Engineer: What is the target?

Analyst: The endosomal/vacuolar adapter protein YPT35 from leotiomyceta, possibly just one domain of it. The site is an exposed strand edge with its neighboring helices and loops.

Engineer: Here is the target: GAGAYVVWRCAVGLLGSGAGGAEVEMAKRYSEFDALHIALVRAFPHAVAMIPALPRKSLVSRFRPHFLESRRAGLQHFLSCVLLNPEFAASPILKDFVFS

And the starting design, a 93-residue minibinder: MSEDTKELFFERLEKLLKDMEKKKKKLSAEELPKISKKHKKLKEVAEKFAKKAKKKGIPPEHVLVIGLFKDDDGEFYIHGISVQAEVVDDEDE

Structure prediction before any mutation:
């Protein structure tokens, strides 16, 4: 409907045998992922090849199950690659994204 | 409490990345419990991770295991990620 929108709930967790794992949960709009992608490209132009493309933008198909699954998988891939790159993971850009 | 959890997460992530010199095989949470029986401790950690995801209502196919690692105390831990779509009705205009 005209008032509905999609929020991408992300959970990133480390589960260990110690006092418990560290886990972060965040809720992000697609536009926030787009802003993160732009910020990373701007800050690390030498590493652009290491930054995955975001899933395609689309207003027409925004609630269709196939579109949502394709976007879910693409956002998961993007986030996993960025978190596992030491240069990006150490950056305040990624920390600000996760903490906001 | 949330800020302390996020700081601990990044401290552990930075340590994990220092220990990672090579790519790790990514697995879905559905595949993780099928790891070889000869690695009993790894199986136990994987089962705890899968149970935690299930308690949160996260489909196993929507959970990506990014890495399986060993800490300084010799204990195994898992780094995983899930992304879920939530359709939100805009009721607070």

How do they meet?

Analyst: The binder's second strand pairs with the target's backbone from Tyr5 to Leu15, while its first helix lies against the target's Val12, Val24 and Phe99. Every structure and outcome here is a model's prediction, not a measurement.

Engineer: The first round changes the binder with E14K and S82A. What happens?

Analyst: It is predicted to bind worse, so the start remains the working design. In the first helix, Lys14 puts positive charge near the target's Lys95, suggesting repulsion. Ala82 keeps serine's backbone hydrogen bonding to the target's Ala11.

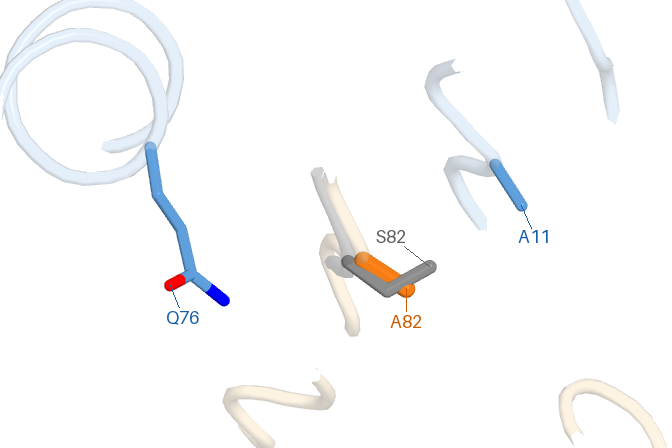
S82A near the target's Ala11 and Gln76, with old side chains gray, new ones orange and target residues blue. The close-ups each come from a single predicted structure, whose polar contacts are dashed; the discussion ignores those that don't recur across predictions.

Engineer: What about R12I, K26G, F76K and V88S?

Analyst: A predicted loss, so we drop them. The model cannot place this variant confidently, leaving the cause unclear. Previously, Arg12 and Lys26 hydrogen-bonded to the target's Gly20 and Ser80, respectively, and Val88 rested on its Tyr5 and Val7.

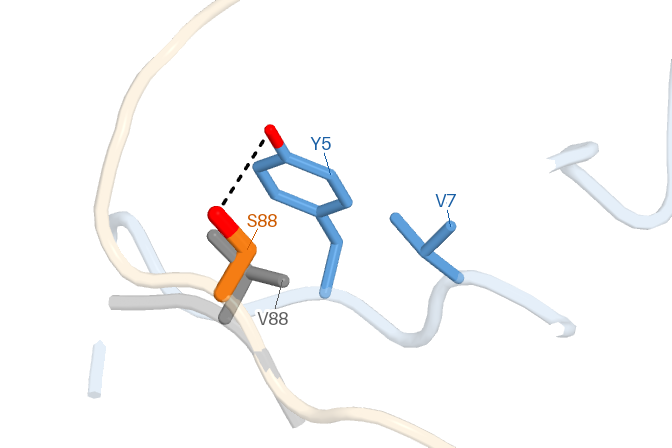
V88S with the target's Tyr5 and Val7.

Engineer: And V88S with L64K?

Analyst: Predicted binding is about the same, and neither is kept. Lys64, in the first strand, touches the target's Gln76 as leucine did. Ser88 loses the target's Val7 but stays paired with Tyr5, so the backbone may matter most there.

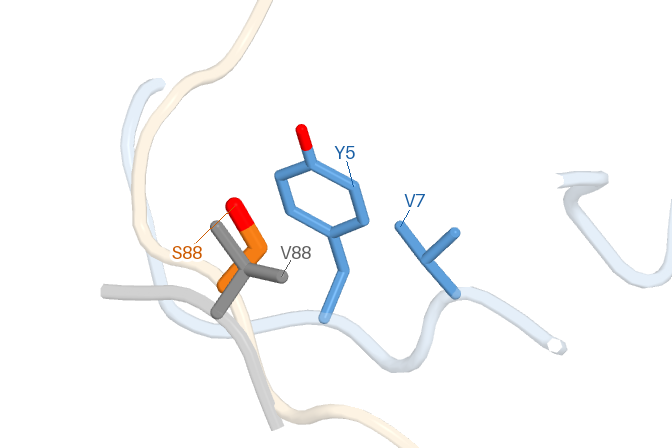
V88S beside the target's Tyr5 and Val7.

Engineer: G80F and S82A, both in the second strand?

Analyst: These are predicted to boost binding and enter the working design. Both positions keep their backbone bonds, and Phe80 adds a ring against the target's Gly13 and Glu23. Glycine leaves room for a bulky neighbor, so filling that space plausibly helps, though G80F is not tested alone.

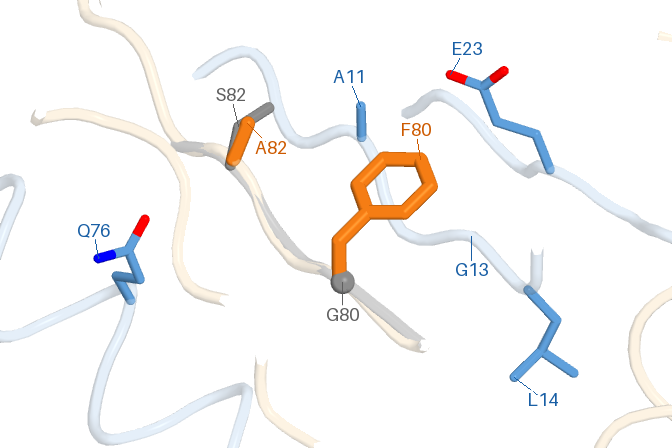
G80F and S82A with the target's Ala11, Gly13 and Glu23.

Engineer: Next, L13M and D90S?

Analyst: No real predicted difference, so we pass. Met13 reaches the target's Leu83, which leucine only grazed. In the binder's tail, Ser90 hydrogen-bonds to the target's Gly3, where aspartate touched Ala2.

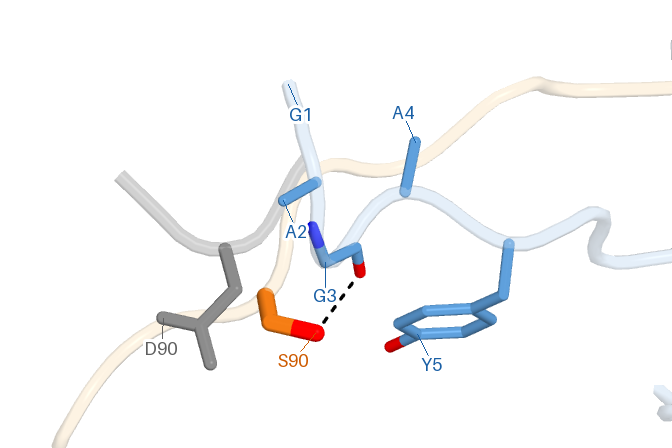
D90S near the target's Ala2 and Gly3.

Engineer: How about F9H, I78Q, I81E and E86R?

Analyst: The variant is far less likely to bind, by the model, and is discarded. No reliable complex emerges. Phe9 and Ile81 both covered the target's hydrophobic Val12, where polar replacements probably fit poorly. Arg86 also reverses a charge that paired with the target's Arg9. Any of these could contribute.

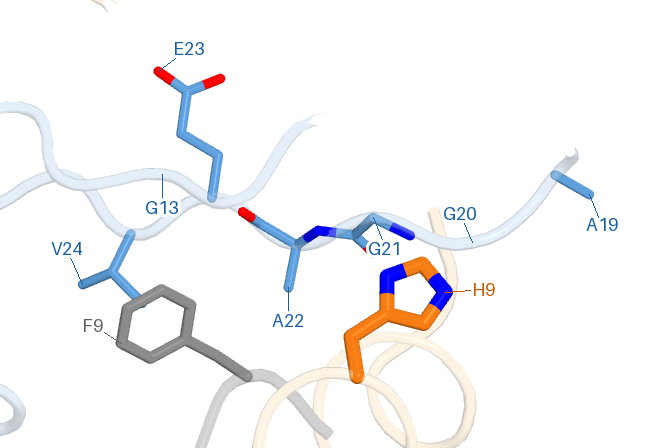
F9H, laid onto the earlier design's pose, near the target's Ala22 and Val24.

Engineer: L13A and L17F, in the first helix?

Analyst: Predicted binding holds level, and the working design stands. Ala13 has no lasting contact, while Phe17 settles against the target's Leu84, Asn85 and Pro86. Both leucines touched only lightly, so added and removed bulk may cancel.

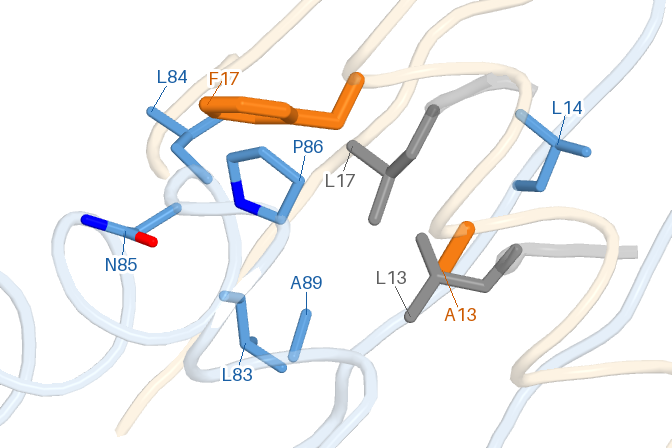
L17F and L13A with the target's Leu14, Leu83, Leu84 and Pro86.

Engineer: What do H62Y and F76P do?

Analyst: They are predicted to diminish binding and are left out. Tyr62, in a loop, still touches the target's Arg72 but loses histidine's hydrogen bond to Glu69. Pro76 loses backbone bonding to the target's Ser17, consistent with proline lacking an amide hydrogen. Either could be responsible.

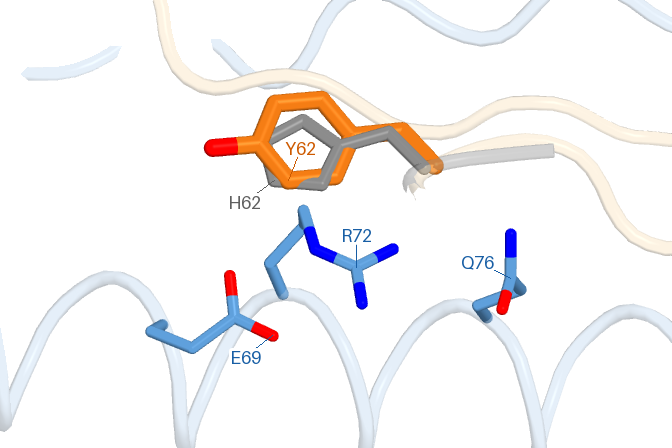
H62Y with the target's Glu69 and Arg72.

Engineer: A85W with D90M?

Analyst: Neither a predicted gain nor a loss, so neither stays. Ala85 touched the target's Trp8, and tryptophan also reaches Leu68, Glu69 and Arg72. Met90 lies against the target's Gly3 and Tyr5. The extra contact brings no evident benefit.

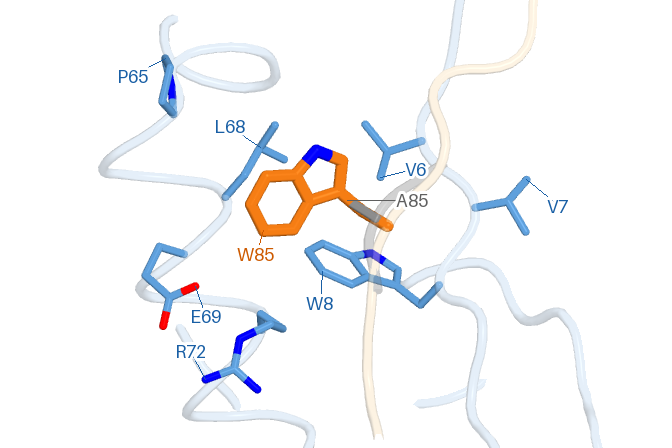
A85W with the target's Trp8, Leu68, Glu69 and Arg72.

Engineer: E44L and Y77F?

Analyst: Predicted binding is essentially unchanged, and we keep neither. Glu44, in the third helix, only brushed the target's Ser17, and leucine has no steady partner. Phe77 meets the target's Gly16 as tyrosine did, suggesting the hydroxyl is dispensable.

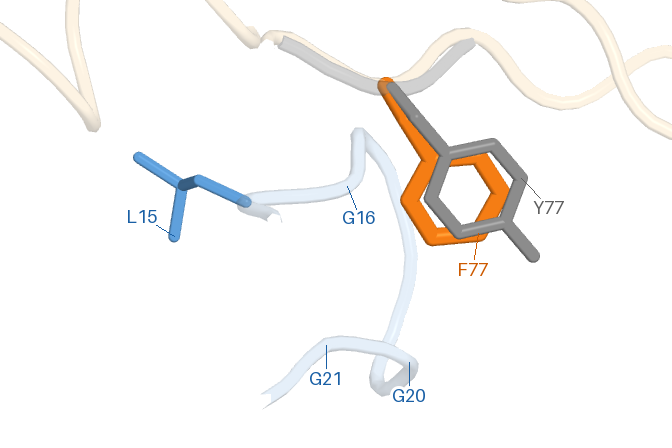
Y77F near the target's Leu15 and Gly16.

Engineer: Then I58L and I81V?

Analyst: This pair is predicted to bind better and joins the working design. Leu58, in a loop, reaches the target's Ala11, where isoleucine had no stable contact. Val81 keeps isoleucine's contacts with the target's Val12, Leu79 and Ser80. The new loop contact or a better fit of the smaller side chain might explain it.

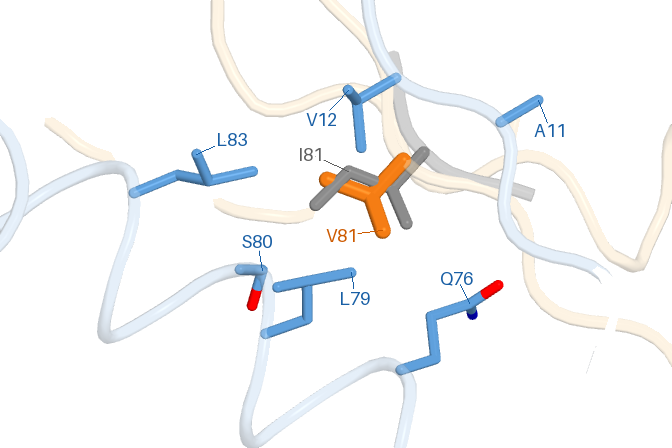
I81V with the target's Val12, Leu79 and Ser80.

Engineer: M1S, T5S, R12L and L64K?

Analyst: A large predicted gain, and all are carried forward. Arg12 by now only skimmed the target's Ala22, whereas Leu12 nestles against its Leu14 and Gly21. The binder's Phe9 also gains contact with Leu14 and Ala22. Positions 1 and 5 hardly engage, and Lys64 retains the target's Gln76. Closer hydrophobic packing of the helix is a reasonable inference, but no single change is isolated.

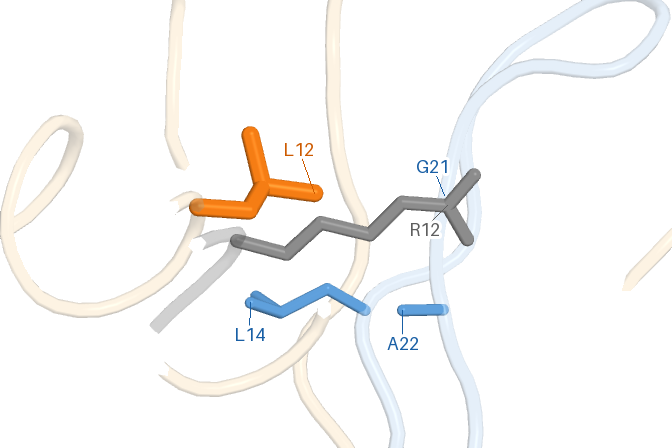
R12L with the target's Leu14, Gly21 and Ala22.

Engineer: E75D and Q84V, in the second strand?

Analyst: The variant is about as likely to bind, by the model, and is not adopted. The shorter Asp75 touches the target's Ser17 without glutamate's hydrogen bond. Val84 preserves the backbone pairing with the target's Arg9, which does not require glutamine.

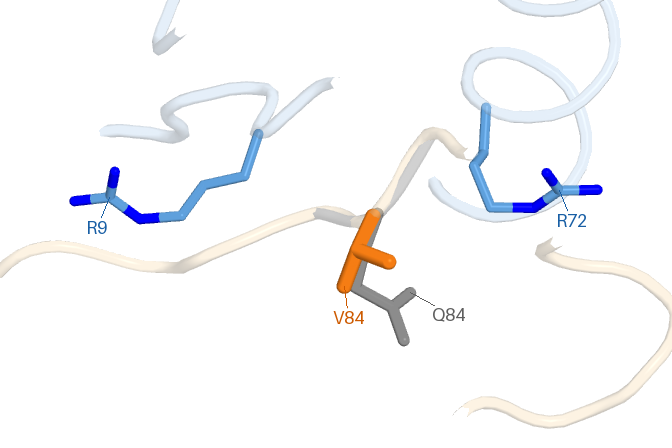
Q84V with the target's Arg9 and Arg72.

Engineer: E21A and V83L?

Analyst: Predicted binding stays about even, so the working design remains. Ala21 gives up the first helix's glutamate contact with the target's Pro86. Leu83 keeps valine's contacts with the target's Cys10, Arg72 and Gln76 and adds Leu75, so a little more bulk seems tolerated.

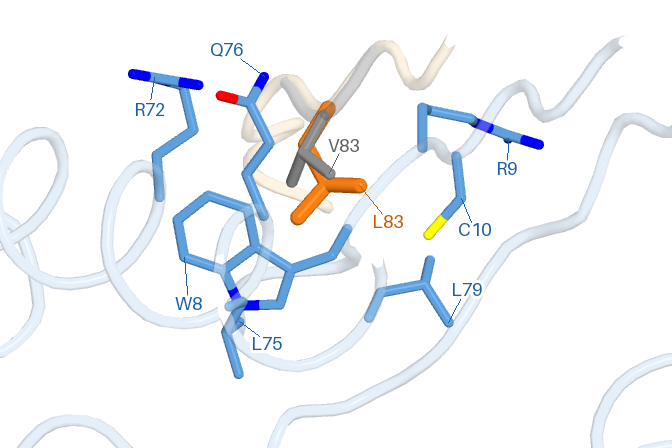
V83L with the target's Cys10, Arg72, Leu75 and Gln76.

Engineer: What about I66M, F76L, Q84L and E86D?

Analyst: It is predicted to bind far worse, and we drop it. Met66 still meets the target's Ser80 and Leu84, Leu76 gains backbone bonding to its Ser17, and the binder's Leu84 and Asp86 keep their strand pairing. Even the salt bridge to the target's Arg9 survives. The binder's His62 and Phe69 lose some contact, but the contacts do not explain so large a fall.

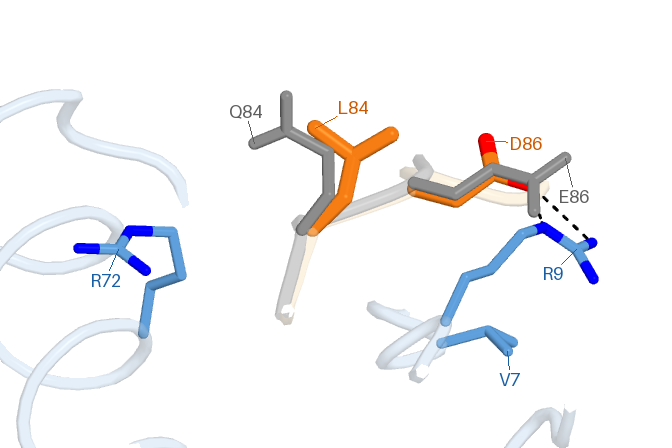
E86D and Q84L with the target's Val7, Arg9 and Arg72.

Engineer: K6F and D89S?

Analyst: A large predicted loss, so both are set aside. Lys6 lay against the target's Val24, Val98 and Phe99 and hydrogen-bonded to the Val98 backbone. Phenylalanine loses that bond and Val24. Ser89 loses aspartate's hydrogen bond to the target's Gly1. Either missing bond may matter.

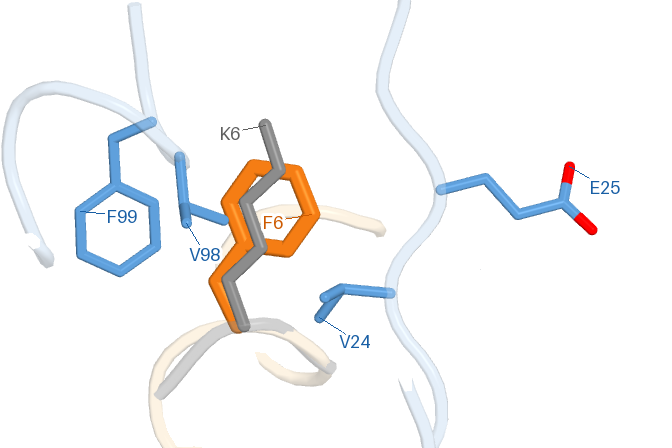
K6F with the target's Val24, Val98 and Phe99.

Engineer: K6I, E7L, L12T and V83W?

Analyst: These are predicted to diminish binding sharply and are not kept. Ile6 retains lysine's packing but not its hydrogen bond, again suggesting that the amine matters. Leu7 loses the target's Phe99, and Thr12 loses its Gly21. Trp83 reaches further, to the target's Trp8, Phe33 and Leu79, and may crowd the site. Their separate effects are unknown.

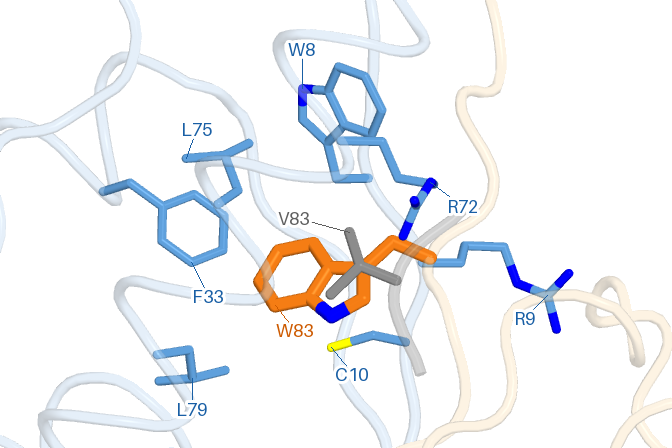
V83W with the target's Trp8, Cys10, Phe33 and Leu79.

Engineer: Which design is best overall?

Analyst: The one carrying M1S, T5S, R12L, I58L, L64K, G80F, I81V and S82A. It is predicted to bind far better than the start, with a confidently modelled interface.

Its sequence is: SSEDSKELFFELLEKLLKDMEKKKKKLSAEELPKISKKHKKLKEVAEKFAKKAKKKGLPPEHVKVIGLFKDDDGEFYIHFVAVQAEVVDDEDE

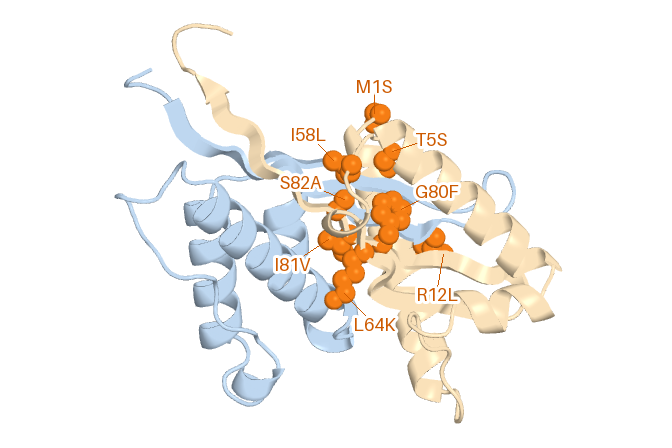
The final complex, with the target pale blue, the binder pale orange and side chains that differ from the start as orange spheres.

Engineer: What does this target want from a binder?

Analyst: The predictions favor a long strand paired with the target's Tyr5 to Leu15. Along it, they favor an aromatic at binder position 80 over the target's Gly13, modest hydrophobic side chains at 81 and 83, and glutamate at 86 facing the target's Arg9.

In the first helix, they favor Phe9, Phe10 and Leu12 covering the target's Val12, Leu14, Val24 and Phe99, with Lys6 bonding to its Val98 backbone. In the loops, they favor Leu58 against the target's Ala11 and His62 bonding to its Glu69.

They disfavor polar residues at 9 and 81, positive charge facing the target's Lys95 or Arg9, proline in the pairing strand, tryptophan at 83 and hydrophobic replacements for Lys6. These lessons come from grouped changes, so each is an inference.